Engineer: This site on the sulfurtransferase TusE mixes oily phenylalanine and methionine side chains with lysine, arginine and glutamate. How does a 63-residue minibinder cover the hydrophobic surface while accommodating the charges around it?

The target sequence is MLIFEGKEIETDTEGYLKESSQWSEPLAVVIAENEGISLSPEHWEVVRFVRDFYLEFNTSPAIRMLVKAMANKFGEEKGNSRYLYRLFPKGPAKQATKIAGLPKPVKCI

The starting binder is NALEKIKAILEEDEDAYVEEEQRRYAKMDGGYGAGVSKEIQRRFFRLLKRMRIARALKELLNQ

A model of the two together, with the target as the first chain:
């Protein structure tokens, strides 16, 4: 459970939304704060990419997919593990998926 | 030049990519590699190819 605008939002024990339809960008900010992250434009680039990936592939990207895709879309300076772990210290694929309001991936790394 | 880049990208072997990525995920994930199917890897490889070609074309048109 997390609190958003005075309401309880259902999550699993790890903080993933149980109902992805409840997601909104303001809710994403709250989820990120619970992860210790203040969302910057650079964070939003990744979060929005993960949501777009999910629409196309019906799954969130694994870390190697995320790194490669970011490198191809934004260049190697944003498409590397060091950059992504700086933005999402507990795991870029895991944290970006959670903040994006998407289901927990089968692989969490 | 950009045309050589595009030709090289088009010639990249999809099956080789998929097999190598399956191997890497298996080692990296302690056995969780089976969770990323070969079909998803093929579709992702094709997405990467399209993105790289689009970028190379933009470079050519902006010269």
């Amino acid at each position: 459970m997390l609190i958003f605008e005075g309401k309880e939002i259902e999550t699993d024990t790890e903080g993933y939304l149980k109902e992805s339809s409840q997601w909104s960008e303001p809710l994403a900010v709250v989820i990120a704060e619970n992860e210790g992250i203040s969302l910057s434009p650079e964070h939003w680039e990744v979060v929005r990419f993960v949501r777009d990936f999910y629409l196309e592939f019906n799954t969130s990207p694994a870390i190697r997919m995320l790194v490669k895709a970011m490198a191809n879309k934004f260049g190697e300076e944003k498409g590397n593990s060091r950059y992504l772990y700086r933005l999402f210290p507990k795991g870029p694929a895991k944290q970006a998926t959670k903040i994006a309001g998407l289901p927990k991936p089968v692989k969490c790394i | 030049n950009a045309l050589e880049k595009i030709k090289a990208i088009l010639e990249e072997d999809e099956d080789a990519y998929v097999e190598e990525e399956q191997r890497r995920y298996a080692k990296m994930d302690g056995g969780y590699g089976a969770g990323v199917s070969k079909e998803i890897q093929r579709r992702f490889f094709r997405l990467l190819k399209r993105m790289r070609i689009a970028r190379a074309l933009k470079e050519l048109l902006n010269q």

Analyst: Mainly through its third helix, which lies across the target's helices, while its second helix and the following loop approach target R64 and M65. Every structure and binding outcome here is computed rather than measured.

Engineer: What does F44S do to the starting binder?

Analyst: It gives a predicted loss. Binder F44, on the third helix, nestles among target F53, F57, M65, K68 and A69. With serine there, no reliable binding arrangement emerges, probably because a small polar group cannot fill this largely hydrophobic space. The parent sequence, our best so far, stays unchanged.

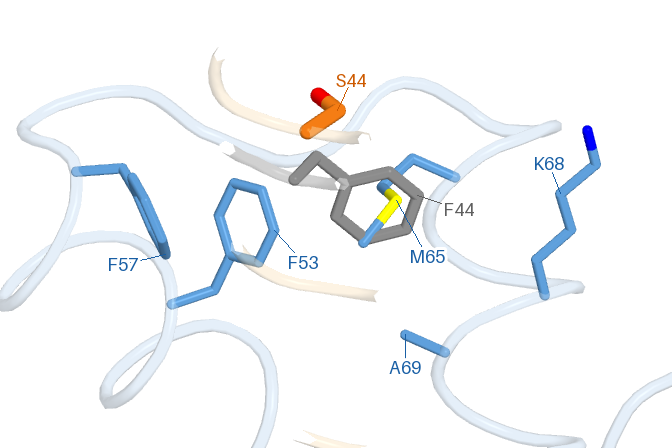
F44S beside target F53, F57, M65, K68 and A69, with the old side chain gray, the new one orange and the target's residues blue. Only one of the repeated predictions is pictured each time, with dashes for its possible hydrogen bonds; the text counts only contacts that most of the models share.

Engineer: And R24S/F44W?

Analyst: Another predicted loss, again with an uncertain placement. Serine removes a second-helix arginine beside target R64, and tryptophan puts a larger ring at position 44. That ring may not fit, but the two effects cannot be separated.

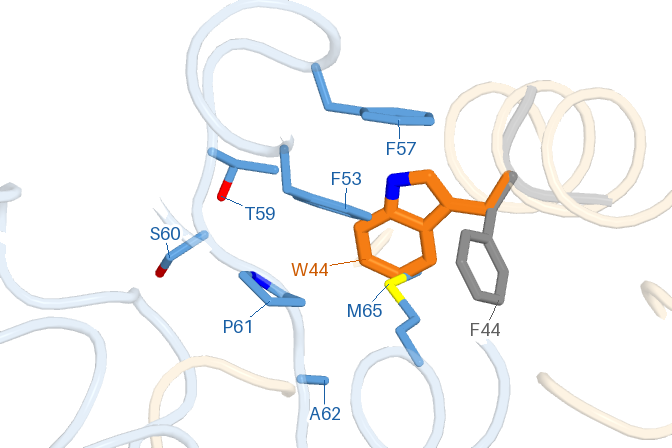
F44W laid onto the earlier design's pose, near target F53, F57 and M65.

Engineer: What about Q41F?

Analyst: That brings a predicted gain and becomes the parent sequence. The glutamine, on the third helix, only grazes target M65, whereas phenylalanine rests against it, and aromatic rings pair well with methionine. Elsewhere, binder Y25 gains a hydrogen bond to the backbone of target I109, binder Y32 meets target C108, and binder M51 reaches target F49.

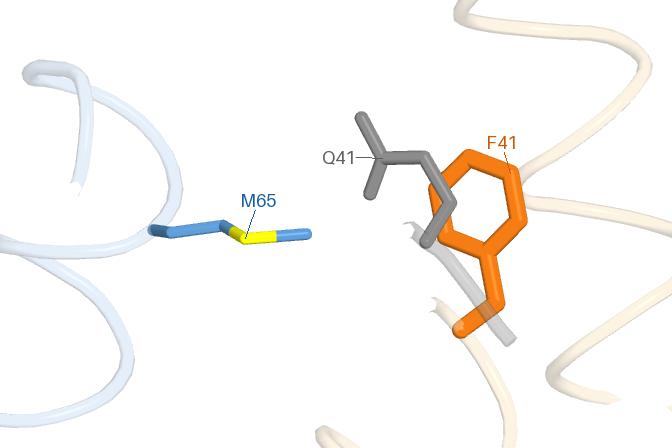
Q41F beside target M65.

Engineer: How does L47M/M51F fare?

Analyst: The pair earns a predicted gain, and both mutations carry forward. On the third helix, M47 keeps leucine's contacts with target F49 and F57 and adds F53. Binder F51 stays against target F49, N72 and K73 but gives up A69. A flexible chain and a flat ring plausibly suit this aromatic patch, though neither can take the credit alone.

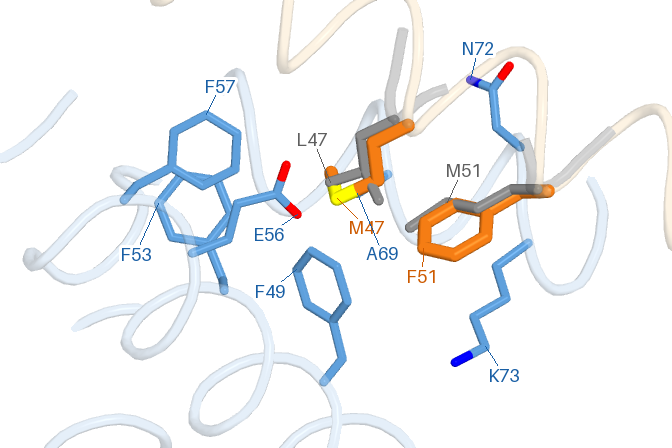
L47M/M51F among target F49, F53, E56, F57, A69, N72 and K73.

Engineer: What happens with L48Q?

Analyst: A large predicted loss. Binder L48, on the same helix, lies against target K68, A69 and N72. Glutamine still touches A69 and N72 and hydrogen-bonds to the K68 backbone. However, the binder loses its hydrogen bonds from Y25 to target I109 and from R52 to target N72, plus the contact of M47 with target F49. Leucine's nonpolar shape seems to help seat the whole interface.

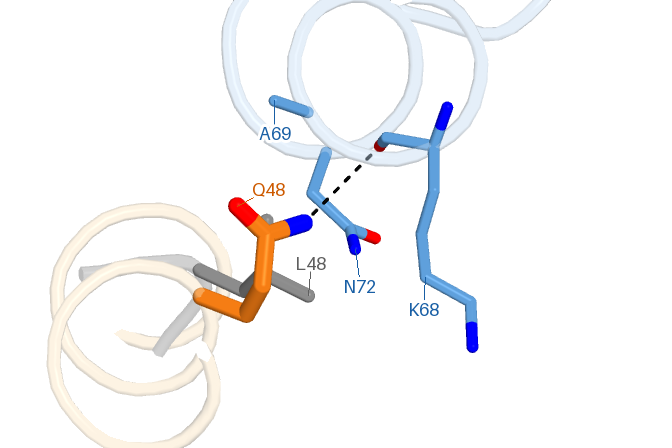
L48Q beside target K68, A69 and N72.

Engineer: And E21R?

Analyst: The predicted loss is large. Binder E21, on the second helix, forms a salt bridge with target R64. Arginine finds no lasting partner, and binder R52 loses its hydrogen bond to target N72. The charge reversal likely turns attraction into repulsion.

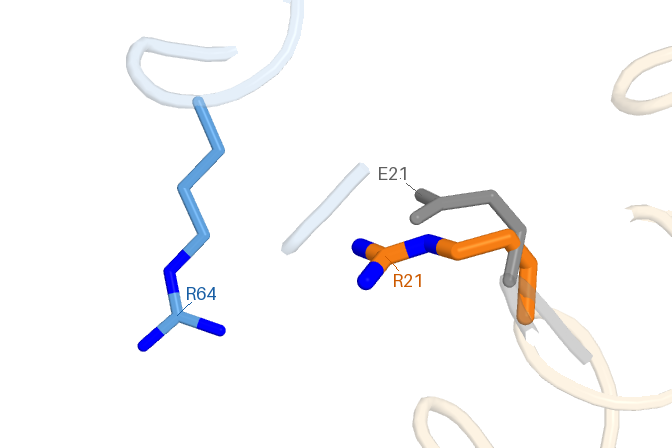
E21R near target R64.

Engineer: What does L48Y give?

Analyst: A large predicted loss, with no dependable model of the complex. Tyrosine may be too bulky or too polar for leucine's place against target K68, A69 and N72. Taken with the glutamine variant, this suggests a compact hydrophobic side chain fits best.

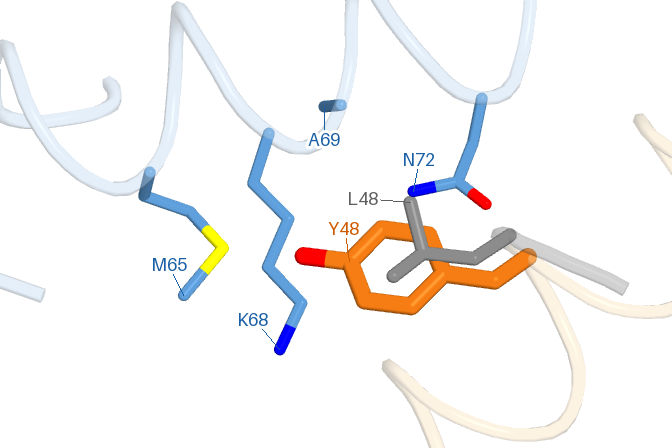
L48Y with target M65, K68, A69 and N72.

Engineer: How about R50A?

Analyst: Predicted binding is essentially unchanged, so the parent sequence keeps R50. This third-helix arginine forms a salt bridge with target E56, and alanine makes no persistent contact. Perhaps water solvates those charges about as well as they satisfy each other.

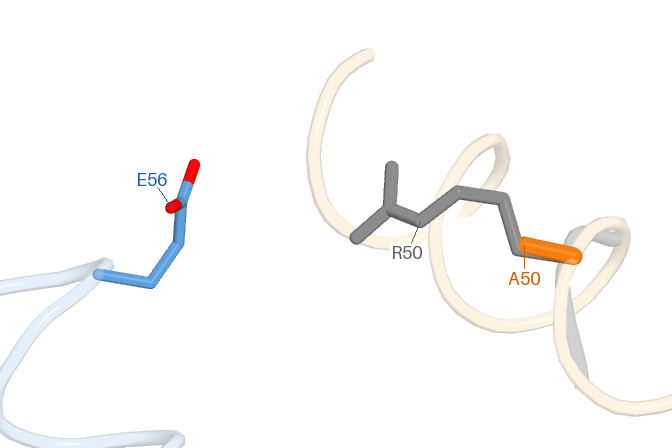
R50A near target E56.

Engineer: And R55L?

Analyst: This variant shows a predicted loss. Binder R55, farther along the third helix, lies against target K73, while leucine only brushes N72 and K73. Arginine's length and polar tip may suit this edge of the site better.

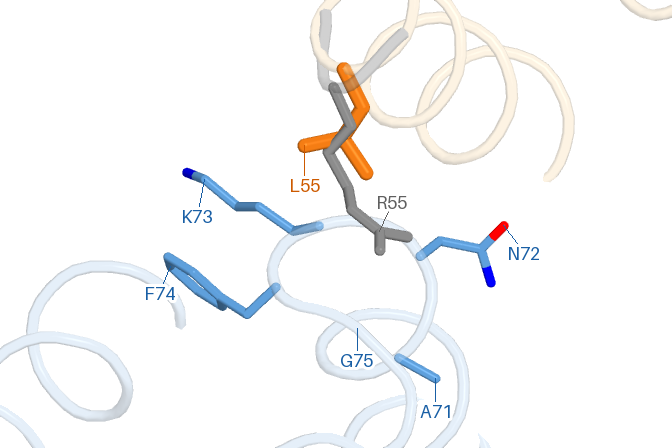
R55L near target A71, N72, K73, F74 and G75.

Engineer: What comes of R24A?

Analyst: A predicted gain, so A24 joins the parent sequence. Binder R24 presses against target R64, putting two positive charges together. Alanine hardly reaches R64, and relief from that repulsion probably outweighs the surrendered contact.

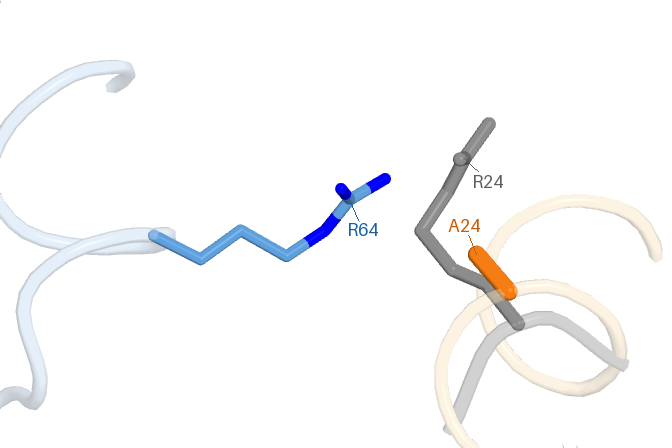
R24A beside target R64.

Engineer: What about I40T/F51E?

Analyst: Together they cause a large predicted loss. On the third helix, I40 contacts target F57, whereas threonine only skims target T59 and M65. Binder E51 trades the ring's packing against target F49, N72 and K73 for a hydrogen bond to N72. The binder shifts, and its Y17, A24 and Y25 gain contacts, but E21 loses a salt bridge to target K68, V36 leaves target I109, and M47 leaves target F49. Either mutation could be responsible, since both remove hydrophobic surface.

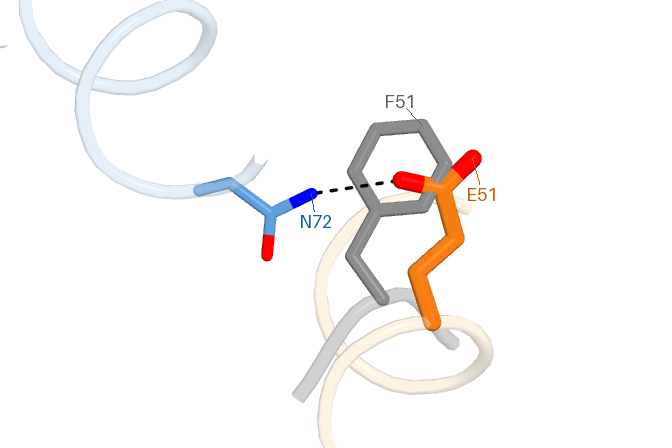
F51E beside target N72, with the old binder laid onto the new pose.

Engineer: How does Y17F do?

Analyst: The prediction is about level, and the mutation is not kept. Binder Y17, on the second helix, only grazes target K68, and phenylalanine has no consistent contact. The hydroxyl appears to contribute little.

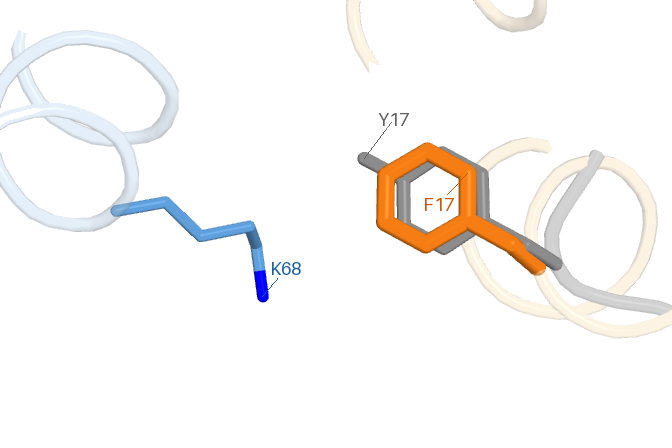
Y17F near target K68.

Engineer: And Y25L?

Analyst: Here there is a large predicted loss. Binder Y25, on that same helix, rests against target R64 and hydrogen-bonds to the backbone of target I109. Leucine holds neither contact, and a new one between binder Y32 and target K107 does not compensate. Tyrosine probably matters because it offers both a ring for the arginine and a hydroxyl for the backbone.

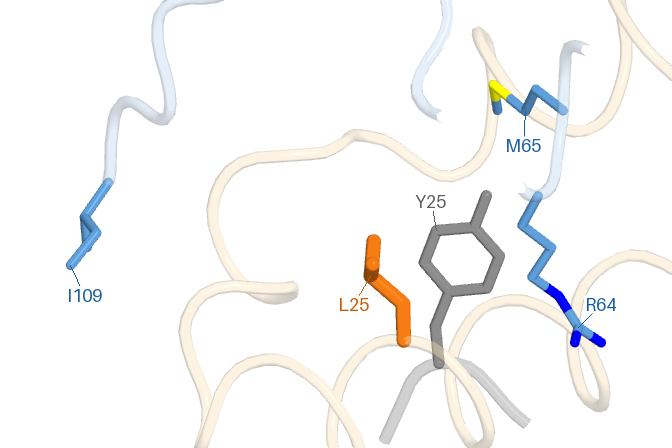
Y25L with target R64, M65 and I109.

Engineer: What does G35A change?

Analyst: Predicted binding hardly moves, and the parent sequence retains glycine. Binder G35 sits in a loop, just within reach of target K107, and alanine makes no regular contact. The position looks peripheral.

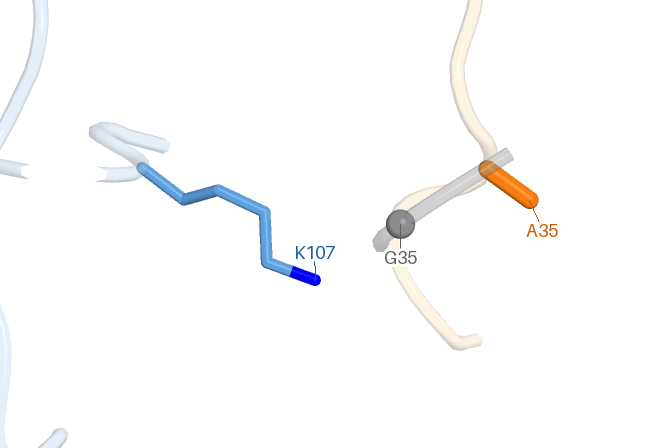
G35A near target K107.

Engineer: How about A24E/F51E?

Analyst: That pair produces a large predicted loss. Binder E24 lies against target R64, in principle a suitable charge match, while E51 again exchanges aromatic packing for a hydrogen bond to target N72. The binder moves, gaining contacts through Y17 and Y25 but losing those of E21, V36 and M47 with target K68, I109 and F49, respectively. The resemblance to I40T/F51E casts suspicion on the shared mutation.

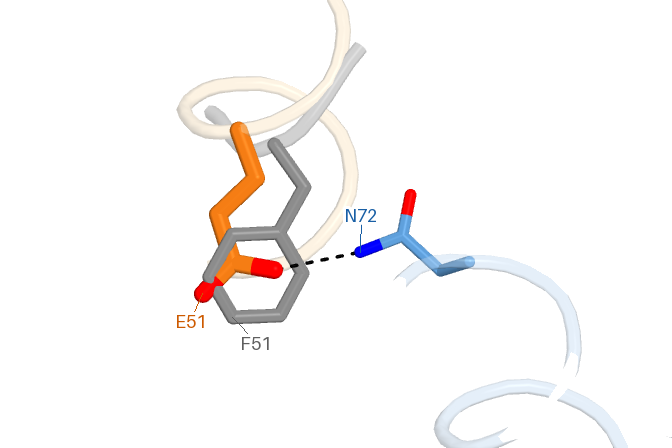
F51E from the A24E/F51E variant beside target N72, with the old binder laid onto the new pose.

Engineer: And F51E alone?

Analyst: By itself it gives a large predicted loss. Glutamate hydrogen-bonds to target N72 but abandons F49 and K73. The binder shifts, separating its E21 from target K68, V36 from target I109, and I40 from target F57. A carboxylate seems a poor substitute for a ring beside F49, even with a lysine nearby. This mutation could explain both paired results, leaving I40T and A24E unresolved.

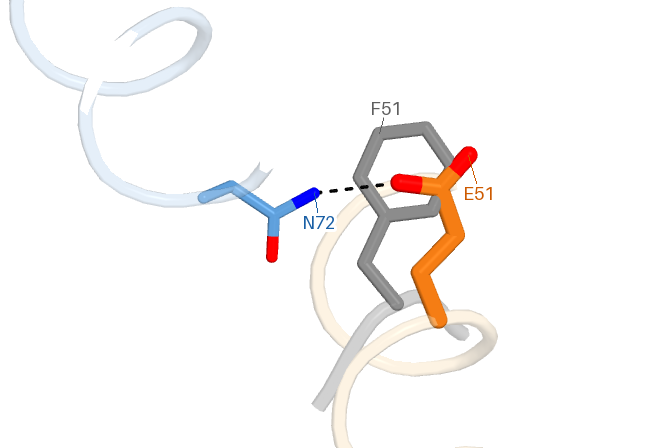
F51E alone beside target N72, with the old binder laid onto the new pose.

Engineer: What does L48Q do now that the parent sequence carries A24?

Analyst: Again, the result is a large predicted loss. Glutamine touches target A69 and N72, this time hydrogen-bonding to N72, but leucine's contact with target K68 disappears. So does the hydrogen bond from binder R52 to N72. In both backgrounds, a new polar interaction apparently fails to replace the hydrophobic fit.

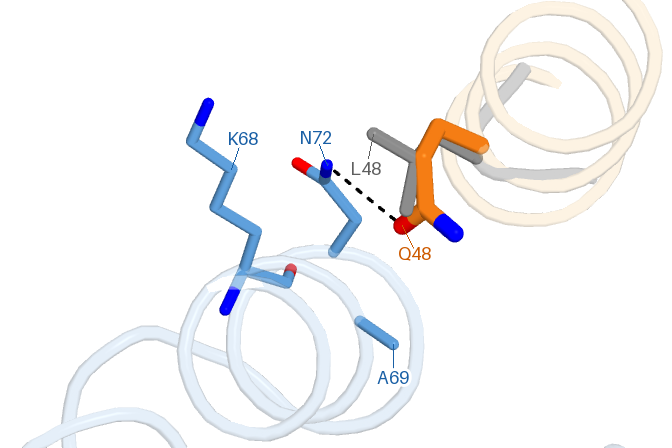
L48Q in the A24 background beside target K68, A69 and N72.

Engineer: Which design comes out best overall?

Analyst: The one carrying R24A/Q41F/L47M/M51F, a large predicted gain over the start, with a confidently modelled interface.

Its sequence is NALEKIKAILEEDEDAYVEEEQRAYAKMDGGYGAGVSKEIFRRFFRMLKRFRIARALKELLNQ

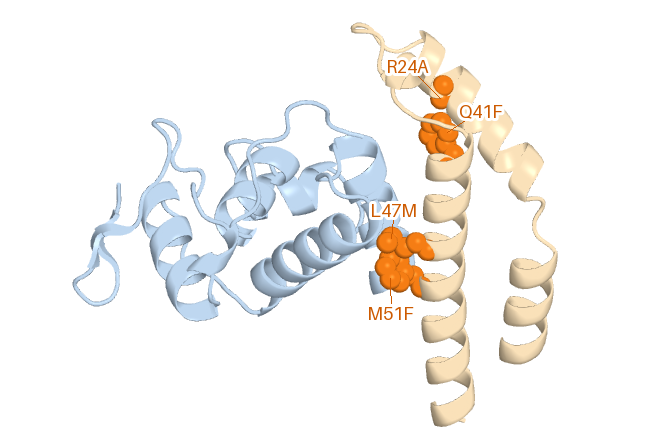
The whole final complex, with the target pale blue, the binder pale orange and the side chains that differ from the start as orange spheres.

Engineer: So what does this target want from a binder?

Analyst: The predictions favor a hydrophobic face on the third helix: F44 among target F53, F57 and M65, F41 against target M65, and a compact L48 against target K68, A69 and N72. Binder M47 and F51, favored as a pair, cover the aromatic patch around target F49.

Near target R64, they favor an acidic residue at binder position 21, tyrosine at 25 to reach the backbone of target I109, and a small neutral residue at 24. At the other edge, arginine at 55 is preferred to leucine, while positions 17, 35 and 50 tolerate the substitutions tried.

The changes to avoid are positive charge facing target R64, serine at binder position 44, glutamine or tyrosine at 48, and glutamate at 51. In these models, an added hydrogen bond does not make up for lost hydrophobic packing.